# Nanobody interface with an HU domain-containing protein

The target is an HU domain-containing protein, and the sequence used here may cover just one domain of it. Its binding site combines a helix face, a short strand and a nearby loop, with aromatic side chains set among polar and charged ones.

Target sequence: MSDKKDLSIYIEAIKARFAMTDDENKATHKLSTKEVADAINELNPSCAASAQDVYDAMFEAGFVFRAPRGTSGLRFKWLLIEK

Starting nanobody (VHH) sequence: QVQLQESGGGLVQAGGSLRLSCAASERISNLFGMGWFRQGPGKEREFAAAILIEEGFTYYADSVKGRFTISRDNDKNTVYLQMNSLKPDDTAVYYCAAEDPERPRYLTKLEEYDYWGQGTQVTVSS

Predicted complex (target, then binder):
């Protein structure tokens, strides 16, 4: 963990605000990996987190990545419930 | 059901290059991930390389990093494995595999893959 880009403080911040869900109908937010990476990099531009770094961190933390029905373009989104 | 067909295997001298192709029977943009696994003589099938189709994120076994490159061509429904600087230890049957998008799974784990090709032999002579 510490020998990869360490995103743990951002992951904990996301967990503080959002719960996980596998039900797209319950999700309050459906974010692409790029959108999450952009948010992290806006908070700390020197982090320079790549989309792949963010995907790996979100996946390892147990967040749910799904392709909601009827979407076009990038299909896969992180499903989040705002607390 | 997705069917996968590998091609491009063969005999090559150490230090040489080969490119493997894996053609899918339907659009690869409908899959979550695709990968290459290999089985050397008397060994277990092991991970070599994988790609997350939509995002293009790639993953490699340590033994092939810097020498192998996985890529995809959505228009041709094909994934490629470019293998450079080949060594005798790279001799194996190379299998293409694919994961359904139903739930994302680890791309590096053999047991997570839903569909498998028949394999193509790569033999690297010294």
């Amino acid at each position: 963990m510490s020998d990869k880009k360490d995103l743990s403080i951002y992951i904990e911040a996301i967990k503080a605000r959002f719960a996980m869900t596998d039900d797209e109908n319950k999700a309050t937010h459906k974010l692409s990996t790029k959108e999450v990476a952009d948010a992290i990099n806006e908070l700390n531009p020197s982090c320079a987190a790549s989309a792949q770094d963010v995907y790996d961190a979100m996946f390892e933390a147990g967040f749910v990545f799904r392709a909601p029905r009827g979407t076009s373009g990038l299909r896969f989104k992180w499903l989040l419930i705002e607390k | 059901q997705v069917q996968l067909q590998e091609s491009g295997g063969g005999l090559v001298q150490a230090g040489g290059s080969l490119r493997l192709s894996c053609a899918a029977s339907e659009r690869i943009s409908n899959l979550f991930g695709m990968g290459w696994f290999r089985q050397g003589p008397g060994k277990e099938r092991e991970f070599a390389a994988a790609i997350l189709i939509e995002e293009g994120f790639t993953y490699y076994a340590d033994s092939v990093k810097g020498r192998f490159t996985i890529s995809r061509d959505n228009d041709k429904n094909t994934v490629y494995l470019q293998m450079n600087s080949l060594k005798p230890d790279d001799t194996a049957v190379y299998y293409c595999a694919a994961e359904d998008p139903e739930r994302p799974r680890y791309l590096t784990k053999l047991e997570e893959y839903d569909y498998w090709g028949q394999g193509t032999q790569v033999t690297v002579s010294s």

All structures and binding effects described here are calculated, and none is measured. Residues are numbered sequentially along each chain, not by an antibody scheme.

In the starting model, the binder's CDR2 lies against target helix residues A51, Q52, Y55 and D56 and reaches the loop at L74 to F76. CDR1 meets target F65, R75 and F76, while CDR3 touches F59, F65, R66 and F76. Each trial applies one or more swaps to the baseline, the best design so far, and is judged against it.

## Contacts along the target helix

Trial 1, Y106F, leaves predicted binding essentially unchanged. Either ring at this CDR3 position rests against target F59, which suggests that the tyrosine hydroxyl adds little. Elsewhere, binder S29 loses its backbone hydrogen bond to target R75. The starting design remains the baseline.

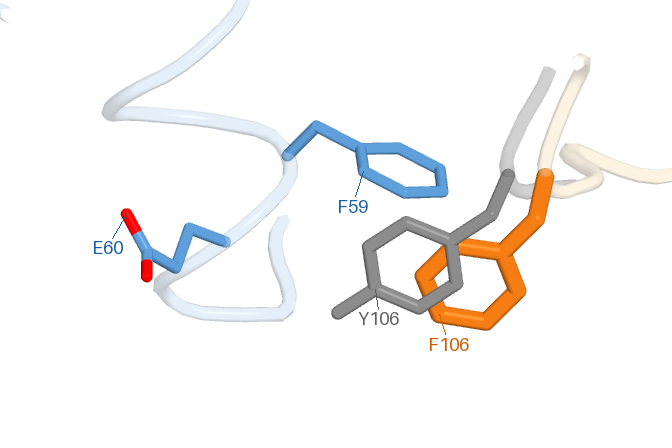
Y106F beside target F59 and E60, with the old side chain in gray, the new one in orange and target residues in blue. Throughout, dashed lines are the polar contacts of just the one model drawn; some don't hold up in repeat predictions, and the text doesn't count them.

Trial 2 combines N30H+Y59W+R103Q, and predicted binding is reduced. In CDR2, binder Y59 lies against target Q52 and D56 and hydrogen-bonds to D56. Tryptophan contacts Q52 and Y55 instead, without that bond. Binder H30 gives up a glancing contact with target R75, while Q103 removes a positive charge close to target R66. Binder P104 gains contact with target F76, but E54 loses both F76 and its salt bridge to R75, and the S29 hydrogen bond goes too. The lost polar contacts may outweigh any relief of repulsion.

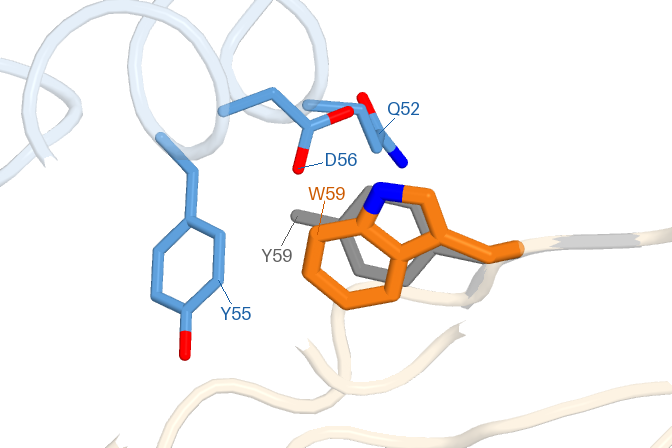
Y59W with target Q52, Y55 and D56, the old binder superimposed on the new pose.

In trial 3, Y59R+Y106F is strongly disfavored by the calculation. The binder cannot be placed reliably, so its new contacts are unknown. Since Y106F alone is neutral, Y59R is the likelier cause. Arginine could in principle pair with target D56, but charge appears to be no substitute for tyrosine's ring and hydroxyl.

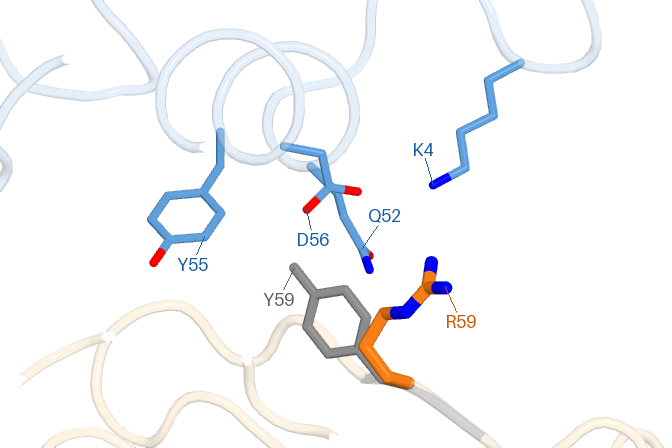
Y59R laid onto the earlier design's pose, with target K4, Q52, Y55 and D56.

Trial 4, F57M+Y106P, sharply reduces predicted binding and yields no dependable model of the complex. Binder F57 in CDR2 normally lies across target A51, Q52 and Y55, and flexible methionine may cover that surface less well. Proline also replaces the ring next to target F59, so the two effects cannot be separated here.

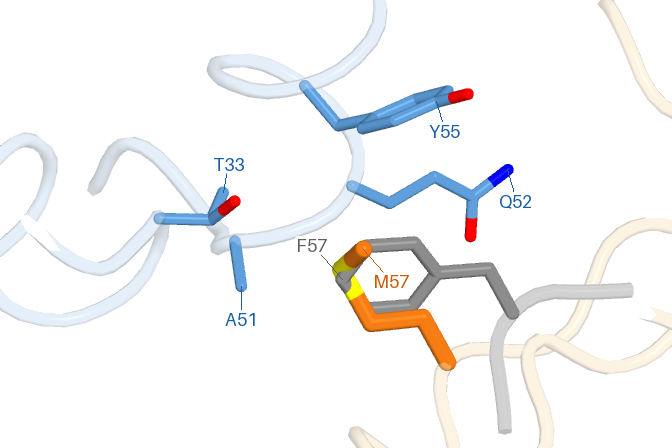
F57M with target T33, A51, Q52 and Y55.

With F32N+F57L in trial 5, predicted binding is again greatly reduced, and the binder's position is uncertain. In the baseline, F32 of CDR1 sits against target F65 and F76, a nonpolar pair that small, polar asparagine would be expected to suit poorly. Leucine keeps position 57 hydrophobic but lacks a flat face to lay on the helix. Either lost ring could matter.

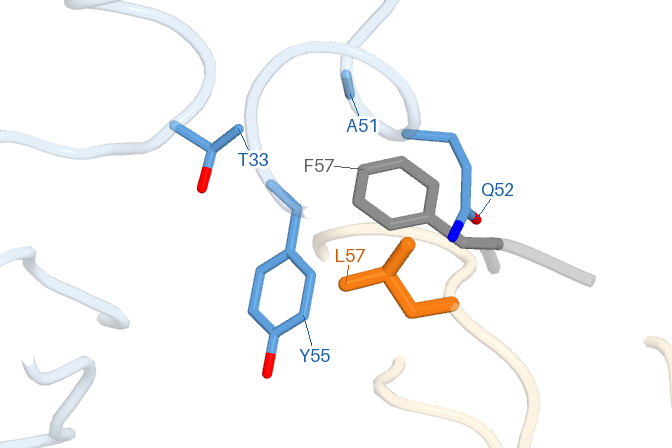
F57L with target T33, A51, Q52 and Y55.

Trial 6 makes the single swap Y106K, and predicted binding is improved. Lysine keeps the contact with target F59 and adds a salt bridge to E60. Its hydrocarbon stem and charged tip plausibly suit these neighboring aromatic and acidic residues.

Other contacts shift as well. Binder E102 forms a salt bridge with target R69, P101 reaches target L74, and P104 reaches target F76. Binder S29 and E54 lose hydrogen bonds to target R75, and E54 moves off L74. The gain may therefore reflect more than the lysine's own contacts. Y106K enters the baseline.

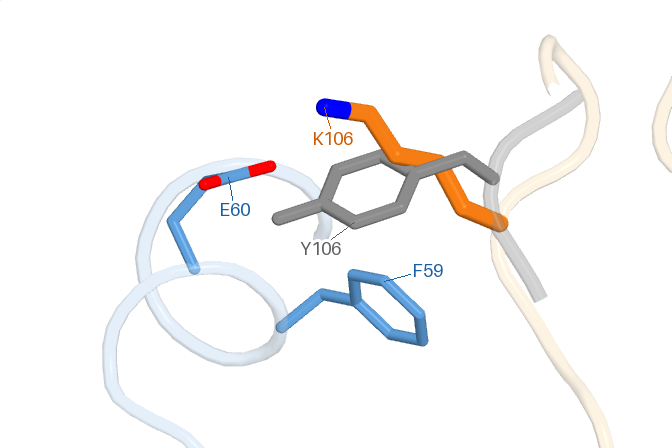
Y106K beside target F59 and E60.

Trial 7, Y59H, is heavily disfavored, with no trustworthy placement of the binder. The baseline tyrosine both touches and hydrogen-bonds to target D56. Histidine is also aromatic and can form hydrogen bonds, but it is shorter. Together with the tryptophan and arginine variants, this suggests that tyrosine's particular reach and shape matter.

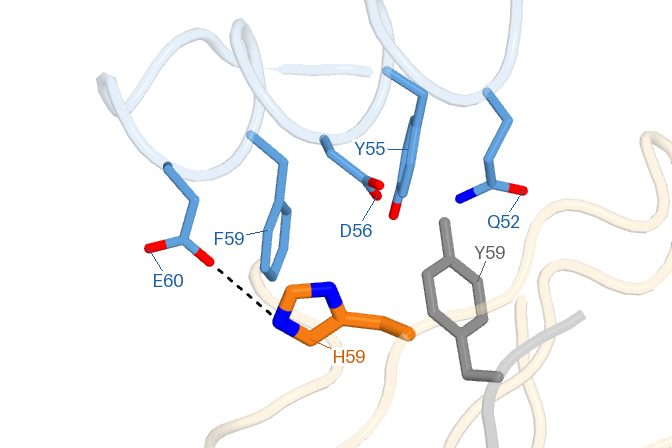
Y59H with target Q52, Y55, D56, F59 and E60.

## The aromatic patch and CDR3

In trial 8, N30A+L52E reduces predicted binding by a wide margin and leaves the complex unresolved. Binder N30 only grazes target S72, G73 and L74, whereas L52 in CDR2 rests on target Y55. Placing a carboxylate against that ring is a plausible penalty, although neither swap is tested alone.

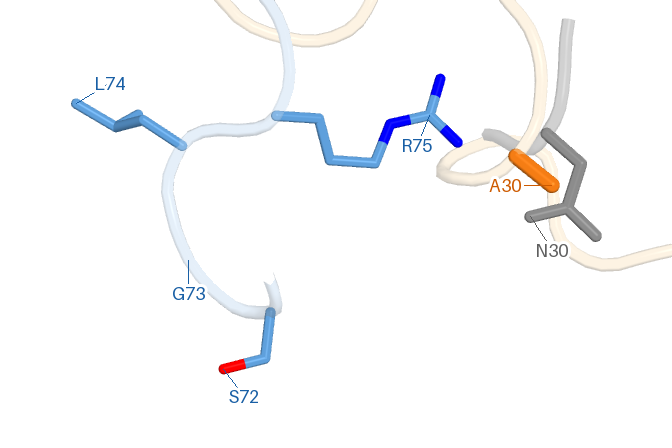
N30A near target S72, G73, L74 and R75.

Trial 9 brings E99Q+E102D+K106P into CDR3, and the calculation favors it. Binder position 99 has no persistent target contact before or after. The shorter D102 loses the salt bridge to target R69 and only brushes R66. Binder P106 stays against target F59 without the bridge to E60, and P104 gains contact with target F65.

These contacts do not readily explain the improvement. Proline may steady the loop, but no single swap can take the credit. The result does show that the lysine's salt bridge is dispensable in this setting, and it makes F57M the more likely problem in trial 4. All three swaps are carried forward.

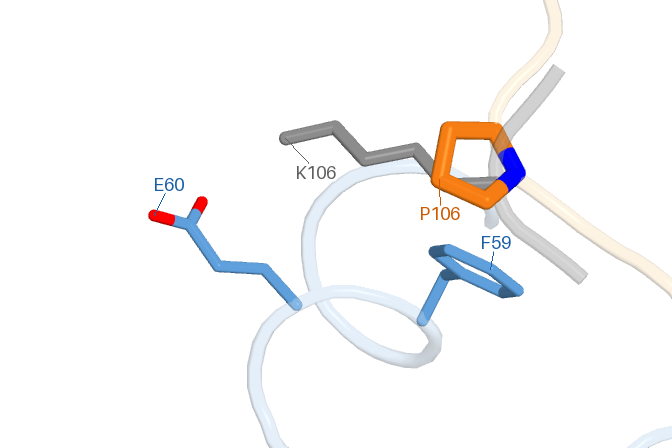
K106P beside target F59 and E60.

Trial 10, F32L+L52F, greatly reduces predicted binding. Binder L32 keeps target F76 but loses F65, while the larger F52 spreads from target Y55 onto F65 and F76. Binder E54 regains target F76, E55 hydrogen-bonds to the backbone of target T33, and P104 trades target F76 for F59. The added contacts do not account for the drop. One reading is that a ring at 52 crowds the patch and cannot stand in for a ring at 32.

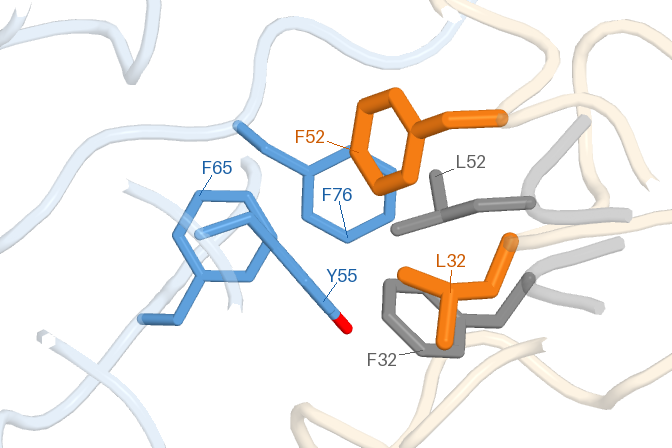
F32L+L52F with target Y55, F65 and F76.

P104F, alone in trial 11, is strongly disfavored. Binder P104 sits against target F65 and F76 in the baseline, and the variant has no reliable bound arrangement. Although phenylalanine generally suits aromatic neighbors, this spot probably depends on proline's compactness or its constraint on the CDR3 backbone.

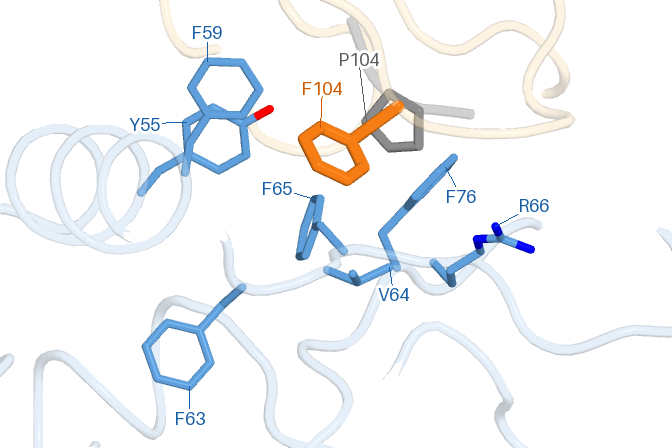
P104F among target Y55, F59, F63, V64, F65, R66 and F76.

Trial 12 pairs F32Y+E54Y, and predicted binding improves. Binder Y32 retains target F65 and F76 and adds a hydrogen bond to Y55. At CDR2 position 54, glutamate touches target R75 and hydrogen-bonds to the F76 backbone. Tyrosine gives up that bond and lies against F65, R75 and F76.

Binder E55 now hydrogen-bonds to target T33 and touches F65, and D102 makes a backbone hydrogen bond to target R66, while P104 leaves F65 and F76. The tyrosines appear to cover the aromatic patch while keeping polar tips available, though their separate contributions are unknown. Both join the baseline.

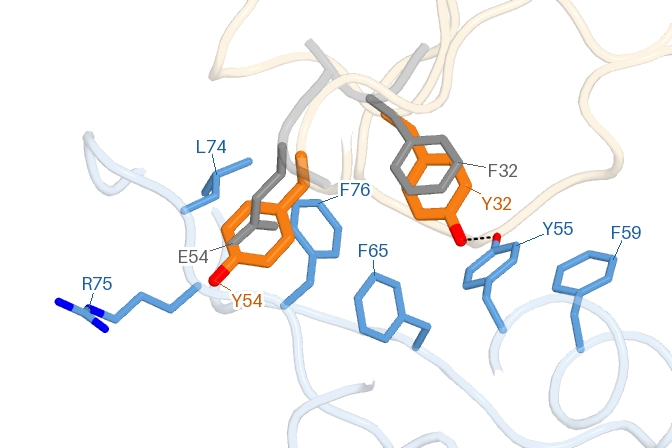
F32Y+E54Y with target Y55, F59, F65, L74, R75 and F76.

## CDR2 and the edges of the site

Trial 13, F57N, causes a large reduction in predicted binding, and no credible pose emerges. Small, polar asparagine replaces the ring that spans target A51, Q52 and Y55. This swap isolates position 57 and, in line with the methionine and leucine variants, suggests that the helix calls for a broad nonpolar face here.

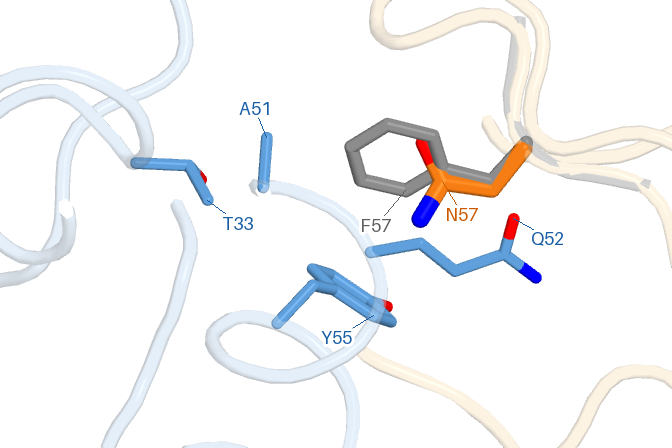
F57N superimposed on the earlier design's pose, with target T33, A51, Q52 and Y55.

In trial 14, T58N+P101K is heavily disfavored and the binder's placement becomes uncertain. Binder T58 hydrogen-bonds to target Q52 through backbone atoms, so a side-chain effect there could be indirect. Binder P101 rests on target L74, and lysine would bring charge and flexibility to that nonpolar contact. Either swap could be responsible.

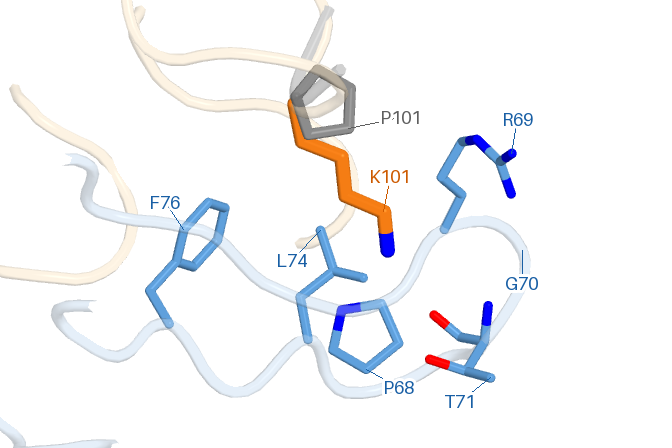
P101K laid onto the earlier design's pose, with target P68, R69, G70, T71, L74 and F76.

Trial 15 makes S29D+Y32W+F57M, and predicted binding falls steeply, with no dependable contacts to inspect. Binder S29 only skims target L74 in the baseline. Tryptophan at 32 may be too bulky beside target F65 and F76, and it lacks tyrosine's hydroxyl for Y55. Methionine again removes the ring at 57, so the result says little about the other swaps individually.

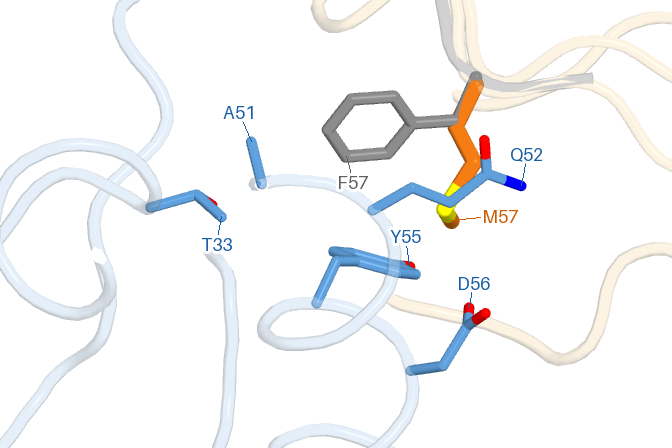
F57M overlaid on the earlier design's pose, with target T33, A51, Q52, Y55 and D56.

Trial 16, S29A+L52S+E55F, is strongly disfavored by the calculation, which finds no convincing complex. Alongside the change at peripheral S29, serine removes the hydrophobic bulk that binder L52 sets against target Y55. Phenylalanine at binder position 55 might still touch target F65 but cannot reproduce a glutamate side chain's hydrogen bond to T33. Both losses are plausible contributors.

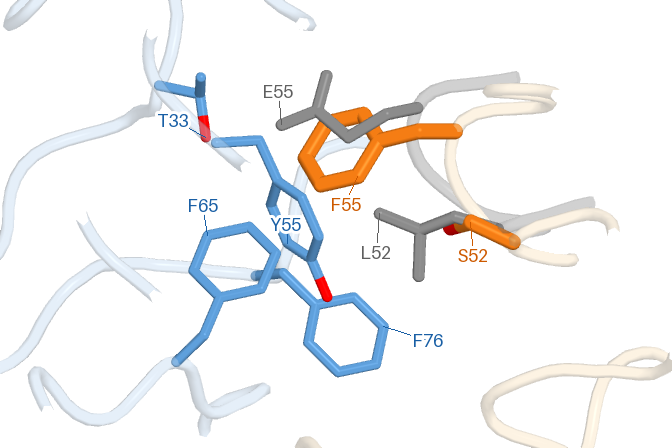
L52S+E55F with target T33, Y55, F65 and F76.

## The assembled interface

The best design is the baseline set in trial 12. It carries F32Y+E54Y+E99Q+E102D+Y106P relative to the start, and its predicted binding is greatly improved. The interface is modelled with confidence, with binder P104 resting on target F59 and V64.

Final nanobody sequence: QVQLQESGGGLVQAGGSLRLSCAASERISNLYGMGWFRQGPGKEREFAAAILIYEGFTYYADSVKGRFTISRDNDKNTVYLQMNSLKPDDTAVYYCAAQDPDRPRPLTKLEEYDYWGQGTQVTVSS

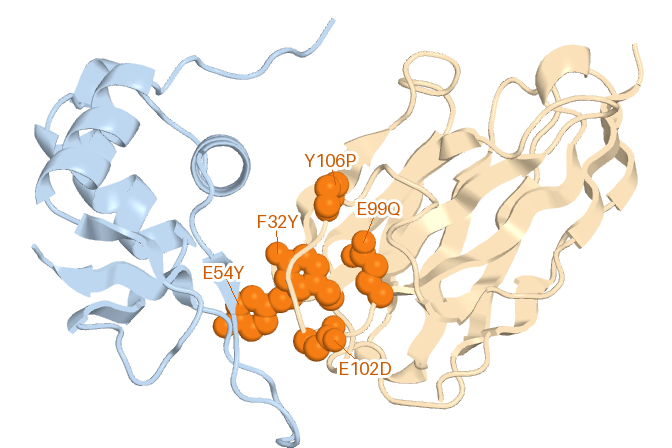
The whole final complex, with the target in pale blue, the binder in pale orange and side chains that differ from the start as orange spheres.

## What the target wants from a binder

Along the target helix, the predictions favor phenylalanine at binder position 57 across A51, Q52 and Y55, and tyrosine at 59 for its hydrogen bond to D56. Single swaps support both choices. Leucine at binder position 52 suits target Y55, and binder T58 supplies a backbone hydrogen bond to target Q52, though these positions are tested only in combinations.

Over target F65 and F76, the predictions favor tyrosines at binder positions 32 and 54 as a pair, with binder E55 reaching target T33. In CDR3 they favor compact prolines: P101 on target L74, P104 on F59 and V64, and P106 on F59. Position 106 looks the most tolerant, since tyrosine, phenylalanine, lysine and proline can all keep that contact.

The calculations argue against replacing binder F57 or Y59, even with related residues, and against a bulky ring at 104. Designs with a charged, small polar or aromatic residue at 52, or with asparagine, leucine or tryptophan at 32, also fare poorly, always alongside other swaps. Overall, the predictions favor well-fitted rings and prolines backed by hydrogen bonds, and extra contacts or salt bridges alone are an unreliable guide.